Substitutions in an antibody Fv modelled against a response regulator receiver protein

The target was the response regulator receiver protein from Arcanobacterium haemolyticum.

Target sequence: MDTTKKILVYSDNSDVRESVKRAVGRKVGHTSTPIEWVEGATPDGTILKIREAEEACEPFDLLILDAETPKLGGIGLGKMVRDEINEEIPYIVLIARPQDEWLARVARPEAILNYPTDLPQLTTSVESLIG

Starting design, numbered sequentially along each chain: VH: QVQLQQSGADLVRPGASVKLSCTASGFKIIFYKIHWVKQRPEQGLEWIGRIFLKRGDIKYAPKFQDKATLTADTSSNTAYLQLSSLTSEDTAVYYCGRIRYDDSWGQGTTLTVSS VL: DIVMTQSQKLMSTSVGDRVSITCKASQIVIFFVAWYQQKPGQSPKPLIYLDYNRYTGVPDRFTGSGSGTDFTLTINNVQSDDLADYFCLQEAQLPETFGAGTKLELK

Here is the predicted structure of the unmutated complex.
């Protein structure tokens, strides 16, 4: 049975969400495993989607979180999800400035990538984490 | 609407035990960490511990390790704080709550331990 | 245990003023500090989480800031409704610990 992987991309900026989806595509790296993309644009809406997935016993396989999202950036969202919802969901944090890497490390994401500079490496990170 | 309804005020004698309740509506407690906090007028707020039923995960602050027992019942959607060997130091208001982003607190239960 | 120190127990202010309430942690807790407001006879109400994020419904005049071990809750344009006790909380490590509180009152 084909096991679809569910990935949430979190950013208020639709260009960021589209660029991430385009960079990763519809399959996990070089595998035949399909990806179901879910978009989160706001903190409240994104948290609700993650909680609903937990209650349905179908958690997300990966979160890709934009640190530059207003009100609650991807670093804070990742920390909140790990602490209060599900400590097992891996996540990638996208940072705009290299100097923010140390702040992102506090949340202990599985990967920290510079946006847009490291977009070409995003597929490799996704395959490594859920492939 | 998310609510946490706590049991009413209680007056108990030293040496007894008491079990305080916290009933949730608007969410299922099995999916959330439920925290307990003690407040005395001159001592401020003290974190007692929290229970996370989905993972079977219960944590206590060290000073409450031998005083408090956290349990919960999914069928009644109710969390419990049991306090044993009561002394005057246990006289306080006790809050249950979800903390952090999903923050919601019960109204508090006043416990009075008096000889 | 991480000690959260609110050095001022009582602050006097006037409506319209800007007030800064401070909290100092005994070790680094950045990204893990929350602020609460409490009025007599009420449960604590959340204001700020993860150092600077306002909860839904909290007015823009409340702002959180800080770095490393030093954290500040700033209230701009104080209103009479803002007169309350204010507590910081660290969530960086267990046990979670609160500051002793700062009472804000009118001059």
């Amino acid at each position: 049975m084909d096991t679809t992987k569910k990935i949430l991309v979190y950013s208020d900026n639709s260009d960021v969400r589209e660029s991430v989806k385009r960079a990763v595509g519809r399959k996990v790296g070089h595998t035949s495993t399909p990806i179901e993309w879910v978009e989160g644009a706001t903190p409240d809406g994104t948290i609700l989607k993650i909680r609903e997935a937990e209650e349905a016993c179908e958690p997300f396989d990966l979160l890709i979180l934009d640190a530059e999202t207003p009100k609650l950036g991807g670093i804070g969202l990742g920390k909140m999800v790990r602490d209060e919802i599900n400590e097992e969901i891996p996540y990638i944090v996208l940072i705009a400035r290299p100097q923010d890497e140390w702040l992102a490390r506090v949340a202990r994401p599985e990967a920290i990538l510079n946006y847009p500079t490291d977009l070409p490496q995003l597929t490799t990170s996704v395959e490594s984490l859920i492939g | 609407q998310v609510q946490l309804q706590q049991s009413g005020a209680d007056l108990v004698r030293p040496g007894a035990s008491v079990k305080l309740s916290c009933t949730a509506s608007g969410f299922k407690i099995i999916f959330y960490k439920i925290h307990w906090v003690k407040q005395r007028p001159e001592q401020g707020l003290e974190w007692i511990g929290r229970i996370f039923l989905k993972r079977g995960d219960i944590k206590y602050a060290p000073k409450f390790q031998d005083k408090a027992t956290l349990t919960a019942d999914t069928s009644s959607n109710t969390a419990y704080l049991q306090l044993s060997s009561l002394t005057s130091e246990d006289t306080a208001v006790y809050y249950c709550g979800r903390i952090r982003y999903d923050d919601s607190w019960g109204q508090g239960t006043t416990l009075t331990v008096s000889s | 245990d991480i000690v959260m120190t609110q050095s001022q127990k009582l602050m006097s202010t006037s409506v319209g003023d800007r007030v800064s309430i401070t909290c100092k942690a005994s070790q680094i807790v950045i990204f893990f500090v929350a602020w609460y407001q409490q009025k007599p006879g009420q449960s604590p109400k959340p204001l700020i989480y993860l150092d600077y994020n306002r909860y839904t419904g909290v007015p823009d005049r409340f702002t959180g800031s800080g770095s490393g071990t030093d954290f500040t809750l700033t209230i701009n344009n104080v209103q009479s409704d803002d007169l309350a006790d204010y507590f910081c909380l660290q969530e960086a490590q267990l046990p979670e610990t609160f500051g002793a509180g700062t009472k804000l009152e009118l001059k």

All structures and binding effects described here were predicted by computation, and none was measured in the laboratory.

In step 1, VH F31L was predicted to be unfavorable for binding. VH Phe31, in CDR-H1, had rested against target Glu55 and made a backbone hydrogen bond to target Arg51. The leucine variant could not be placed reliably on the target, so its contacts offered no explanation. The starting design was retained.

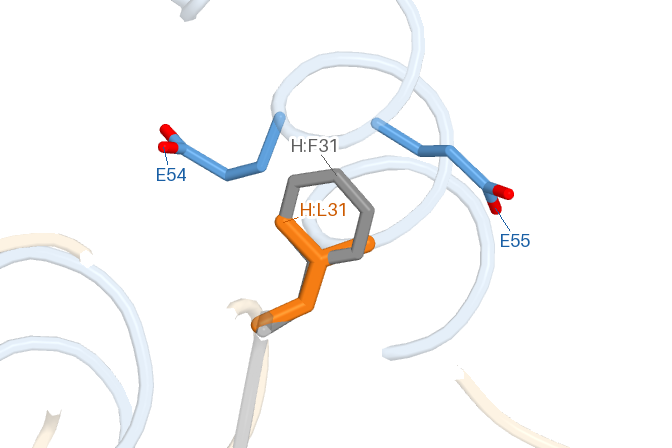
VH F31L beside target Glu54 and Glu55, with the old side chain in gray, the new one in orange and target residues in blue. Dashes in these pictures mark polar contacts in a single prediction; the text goes by what most predictions agree on, which may be fewer bonds.

Step 2 combined VH I99W with VL L50G, and predicted binding was far looser than for the starting design. VH Ile99, in CDR-H3, had only grazed target Glu84, while VL Leu50, in CDR-L2, had lain against target Leu72 and Gly76. The variant had no dependable modelled arrangement. Crowding by the bulky tryptophan and loss of the leucine's nonpolar surface were both plausible causes. Neither substitution was kept.

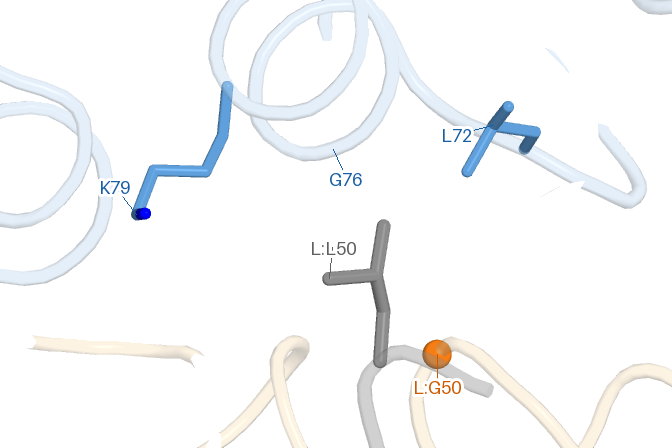
VL L50G beside target Leu72, Gly76 and Lys79.

In step 3, VH D102E and VL L50V together pushed predicted binding upward. In CDR-H3, VH Glu102 preserved the aspartate's salt bridge to target Arg51, and its longer side chain also reached target Ile47 and Met80. The smaller VL Val50 only brushed target Leu72 and Gly76. Elsewhere, VL Ile30 gained contact with target Val106, and VH Tyr101 lost its hydrogen bond to the backbone of target Asp44. Added packing around an intact charge pair may have helped, although the substitutions were not separated. Both were carried forward.

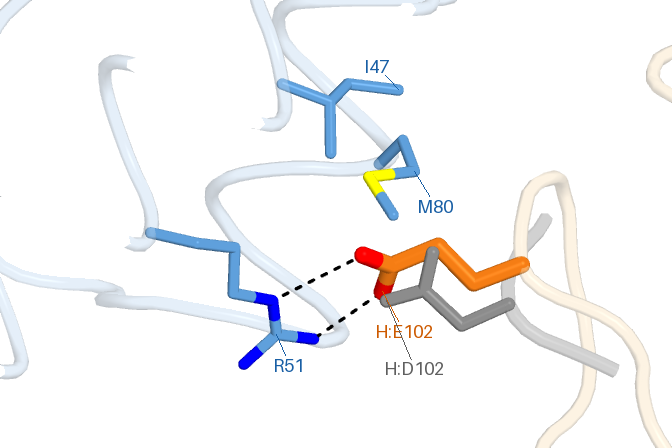
VH D102E beside target Ile47, Arg51 and Met80.

In step 4, VH R55Y with VL A92L was computed to be favorable for binding. In CDR-H2, VH Arg55 had formed salt bridges with target Glu87 and Glu88, whereas the tyrosine made only glancing contact with target Glu54 and Asn86. In CDR-L3, VL Ala92 had scarcely reached target Lys79, but the leucine made a backbone hydrogen bond to it and leaned on target Val106.

Neighboring contacts also shifted. VH Phe52 met target Ile85, VL Phe32 met target Ala107, and VL Asn53 hydrogen-bonded to the backbone of target Lys71, while VL Ile30 lost contact with target Trp102 and Val106. The gains apparently outweighed the losses, and both substitutions entered the best design so far.

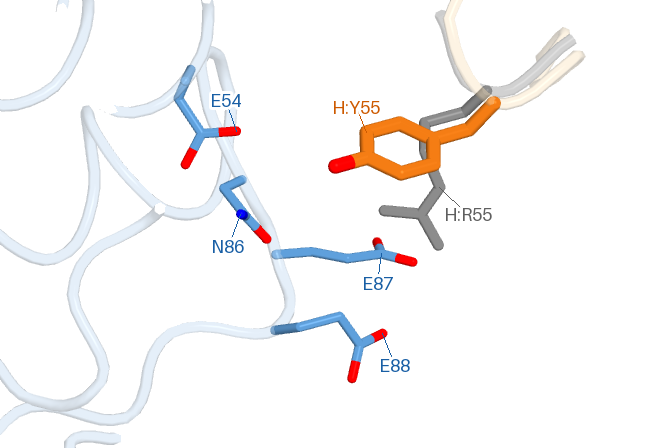
VH R55Y beside target Glu54, Asn86, Glu87 and Glu88.

Step 5 introduced VL F31M in CDR-L1, which was predicted to bind more tightly than the best design so far. The phenylalanine had contacted target Ile75 and Leu103, and the methionine kept only the Ile75 contact. However, the adjacent VL Ile30 returned to target Trp102 and Val106. A slender, flexible side chain may have let the loop settle more closely on this hydrophobic surface. The methionine was kept.

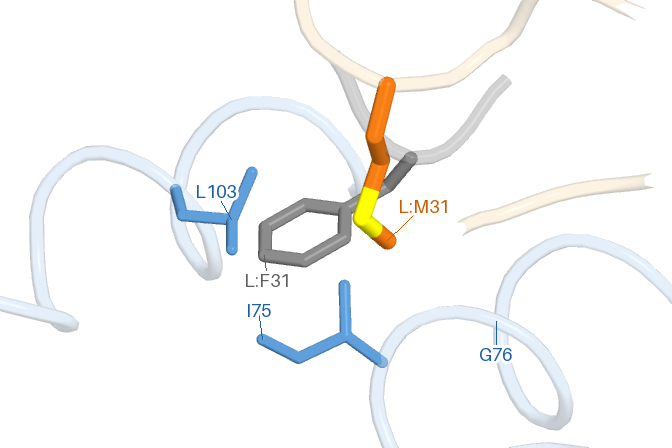
VL F31M beside target Ile75, Gly76 and Leu103.

In step 6, VL M31I at the same position drove predicted binding sharply downward. Unlike methionine, isoleucine held no stable contact with target Ile75 or any other target residue. VL Tyr49 also lost its hydrogen bond to the backbone of target Lys71, although VH Tyr55 gained one to target Asn86. Hydrophobicity alone seemed insufficient, perhaps because isoleucine branches near the backbone and lacks the reach of methionine or phenylalanine. VL Met31 remained.

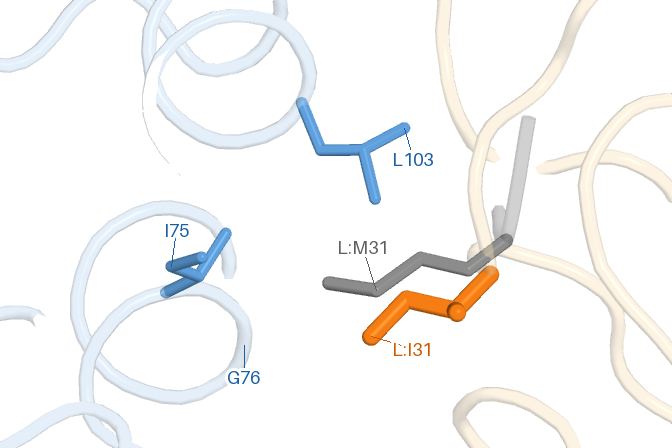
VL M31I beside target Ile75, Gly76 and Leu103.

In step 7, the pairing of VH F31L with VH K54F was predicted to favor binding. VH Leu31 reproduced the phenylalanine's backbone hydrogen bond to target Arg51 and its contact with target Glu55. In CDR-H2, VH Lys54 had held target Glu54 through a salt bridge and a hydrogen bond to its backbone, and VH Phe54 lay against that residue instead. VH Lys28 gained a salt bridge to target Glu55, and VH Tyr55 gained hydrogen bonds to target Glu54 and Asn86. Since VH F31L alone had fared worse in the starting design, the benefit probably depended on VH Phe54 or on the altered surroundings. Both substitutions were carried forward.

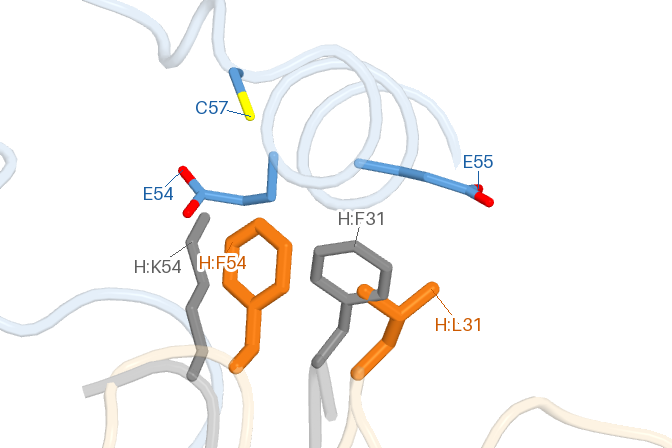
VH F31L and VH K54F beside target Glu54, Glu55 and Cys57.

Step 8 tested VL I30A in CDR-L1, and predicted binding was about the same as for the best design so far. The isoleucine had spanned target Trp102, Leu103 and Val106, of which alanine reached only Val106. New contacts of VL Tyr49 with target Leu72 and of VL Ser67 with target Trp102 may have compensated. Against these, VL Phe32 left target Val106, VL Val50 left target Gly76, and VL Asn53 lost its hydrogen bond to target Lys71. The alanine was not adopted.

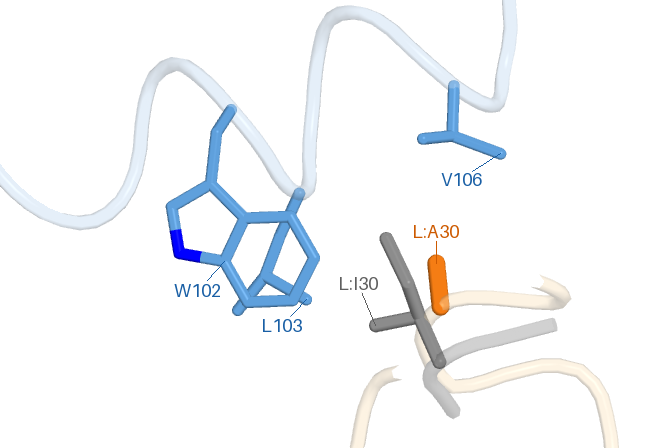
VL I30A beside target Trp102, Leu103 and Val106.

In step 9, VH D57S with VH R100G lowered predicted binding greatly. In CDR-H2, serine removed a negative charge close to target Glu87 but made no lasting contact itself. In CDR-H3, VH Arg100 had lain along target Asp83 and Glu84 and formed a salt bridge with Asp83, despite the nearby positive charge of target Lys79. Glycine merely skimmed Glu84. VH His35 lost its hydrogen bond to target Glu84, VH Lys33 lost its packing there, and VH Phe54 left target Glu54. New salt bridges from VH Lys33 and VH Arg50 to target Glu87 evidently did not compensate. The missing arginine was a likely cause, though this pair could not establish that, and both substitutions were discarded.

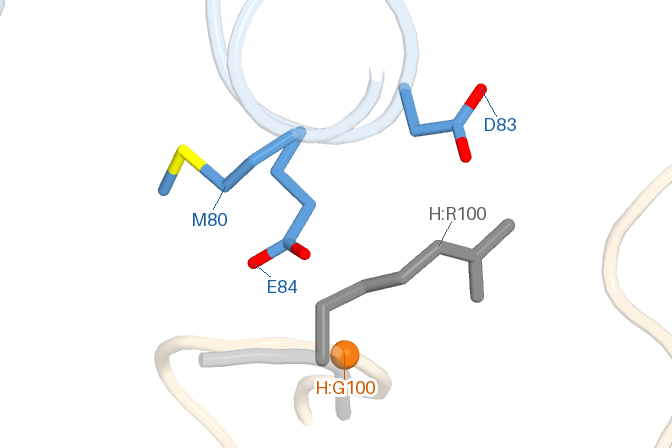
VH R100G beside target Met80, Asp83 and Glu84.

In step 10, VH K33F with VH R100G was computed to be strongly unfavorable for binding. VH Lys33, in CDR-H1, had contacted target Asp83 and Glu84 and hydrogen-bonded to the Asp83 backbone. Phenylalanine extended the contact to target Ile85 and Glu87, but its ring could not donate that bond. VH Gly100 again lacked the salt bridge to target Asp83, and the hydrogen bond from VH His35 to target Glu84 disappeared. VH Tyr101 and VH Glu102 gained backbone hydrogen bonds to Glu84, which did not rescue the variant. Neither substitution was retained.

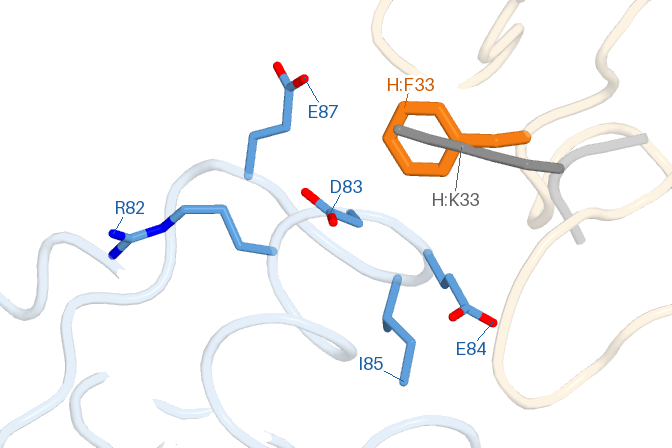
VH K33F beside target Arg82, Asp83, Glu84, Ile85 and Glu87.

Step 11 paired VH K33F with VH D57S, giving much looser predicted binding than the best design so far. VH Phe33 again traded the hydrogen bond to target Asp83 for broader packing, and VH Ser57 now hydrogen-bonded to target Glu87, which also paired with VH Arg50. Meanwhile, VH Lys28 lost its salt bridge to target Glu55, VH His35 its hydrogen bond to target Glu84, and VH Phe52 its contact with target Ile85. With VH Arg100 intact, the result suggested that the lysine's polar contact also mattered, although neither substitution was tested alone. Both were dropped.

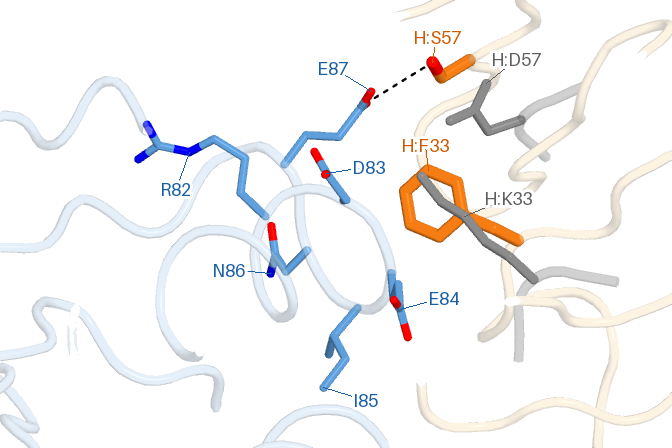
VH K33F and VH D57S beside the target segment from Arg82 to Glu87.

In step 12, VH K28N with VL L92E pushed predicted binding steeply downward. In CDR-H1, the short, neutral VH Asn28 lost the lysine's salt bridge to target Glu55 and found no steady partner. VL Glu92 still touched target Val106 but lacked the backbone hydrogen bond to target Lys79. VH Phe54, VL Phe32 and VL Val50 lost contact with target Glu54, Ala107 and Gly76, respectively. The broken charge pair, a carboxylate beside a nonpolar valine, or both could have been responsible. The pair was not kept.

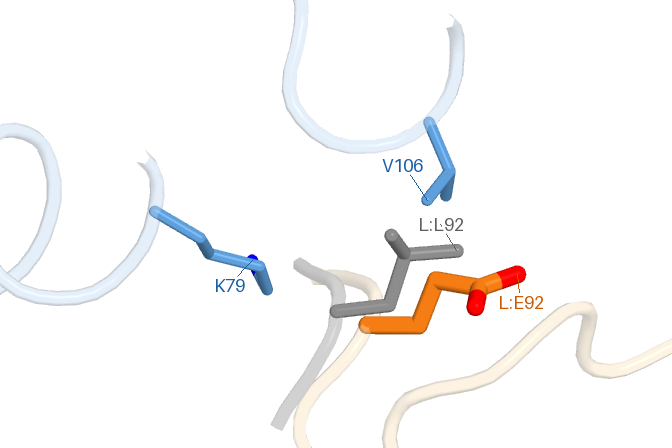
VL L92E beside target Lys79 and Val106.

In step 13, VH R100G alone was predicted to be highly unfavorable for binding. The salt bridge to target Asp83 and the packing along Asp83 and Glu84 gave way to a faint contact with Glu84, and the surrounding contacts shifted as in step 9. This substitution was therefore sufficient for a large loss, and probably contributed to those in steps 9 and 10. Besides removing charge and contact surface, glycine may have made CDR-H3 more flexible. VH Arg100 stayed.

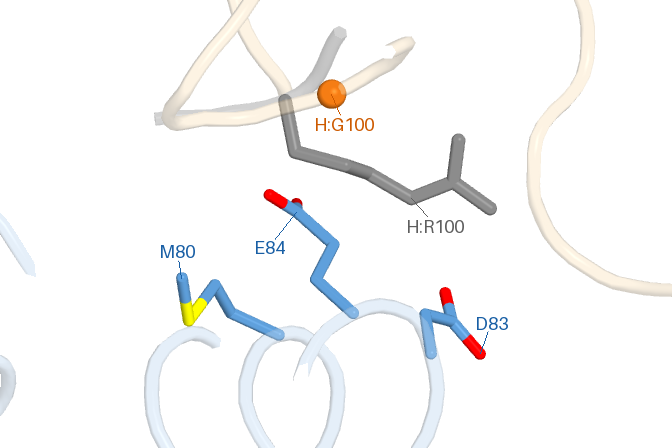
VH R100G with target Met80, Asp83 and Glu84.

Step 14 combined VH K28H with VL Y49F, and binding was expected to be looser than for the best design so far. Histidine, shorter than lysine and mostly uncharged at neutral pH, did not maintain the salt bridge to target Glu55. The framework residue VL Tyr49 had rested on target Lys71 and hydrogen-bonded to its backbone, whereas phenylalanine, lacking the hydroxyl, only grazed target Lys71 and Leu72. Each substitution removed a polar interaction, so either could have contributed. Neither was adopted.

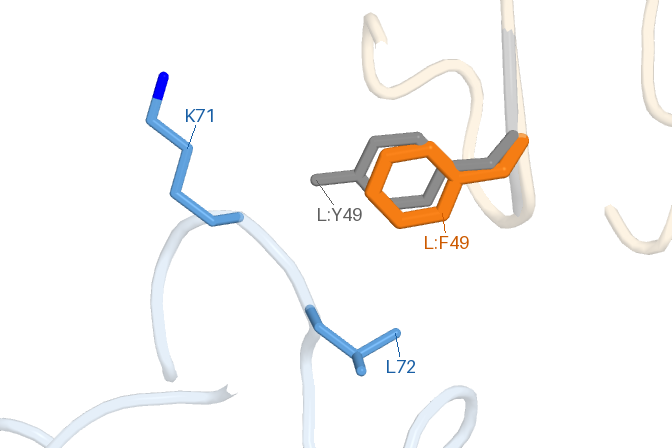
VL Y49F beside target Lys71 and Leu72.

The best design overall was that of step 7, with predicted binding far better than at the start. It carried VH F31L, K54F, R55Y and D102E, and VL F31M, L50V and A92L.

Final design: VH: QVQLQQSGADLVRPGASVKLSCTASGFKIILYKIHWVKQRPEQGLEWIGRIFLFYGDIKYAPKFQDKATLTADTSSNTAYLQLSSLTSEDTAVYYCGRIRYEDSWGQGTTLTVSS VL: DIVMTQSQKLMSTSVGDRVSITCKASQIVIMFVAWYQQKPGQSPKPLIYVDYNRYTGVPDRFTGSGSGTDFTLTINNVQSDDLADYFCLQELQLPETFGAGTKLELK

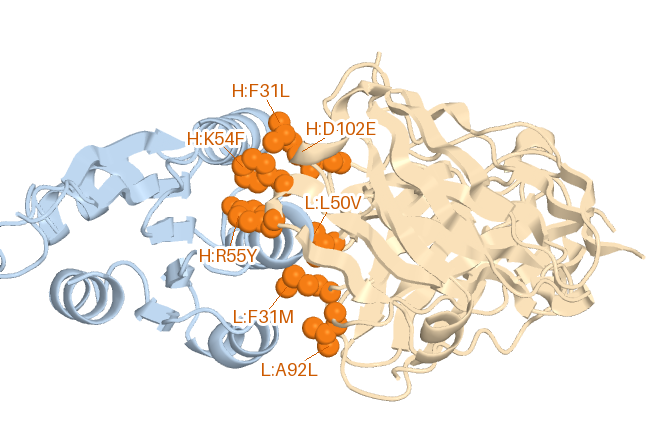
The final complex, with the target in pale blue, the binder in pale orange and side chains that differ from the start as orange spheres.

Taken together, the predictions favored complementary charges on VH: Arg100 against target Asp83, Lys28 against target Glu55, and Glu102 against target Arg51, with enough length to reach target Met80. Of these, only the arginine was tested in isolation. The favored design also kept hydrogen-bonding side chains at VH Lys33, VH His35 and VL Tyr49, facing target Asp83, Glu84 and Lys71, respectively. VH Tyr101, which was never varied, bonded to target Asp44 and covered target Pro43, Ile47, Leu72 and Met80. Not every salt bridge was needed, since aromatic residues replaced basic ones at VH positions 54 and 55 in improved designs.

On VL, the predictions favored nonpolar side chains of suitable shape: a long, flexible Met31 at target Ile75, Val50 at target Gly76, and Phe32 and Leu92 at target Val106, while VL position 30 tolerated alanine. They argued most directly against glycine at VH position 100 and isoleucine at VL position 31. Less certainly, because these were tested only in pairs, they disfavored replacing VH Lys28 or VH Lys33, serine at VH position 57, tryptophan at VH position 99, removing the VL Tyr49 hydroxyl, glycine at VL position 50 and glutamate at VL position 92.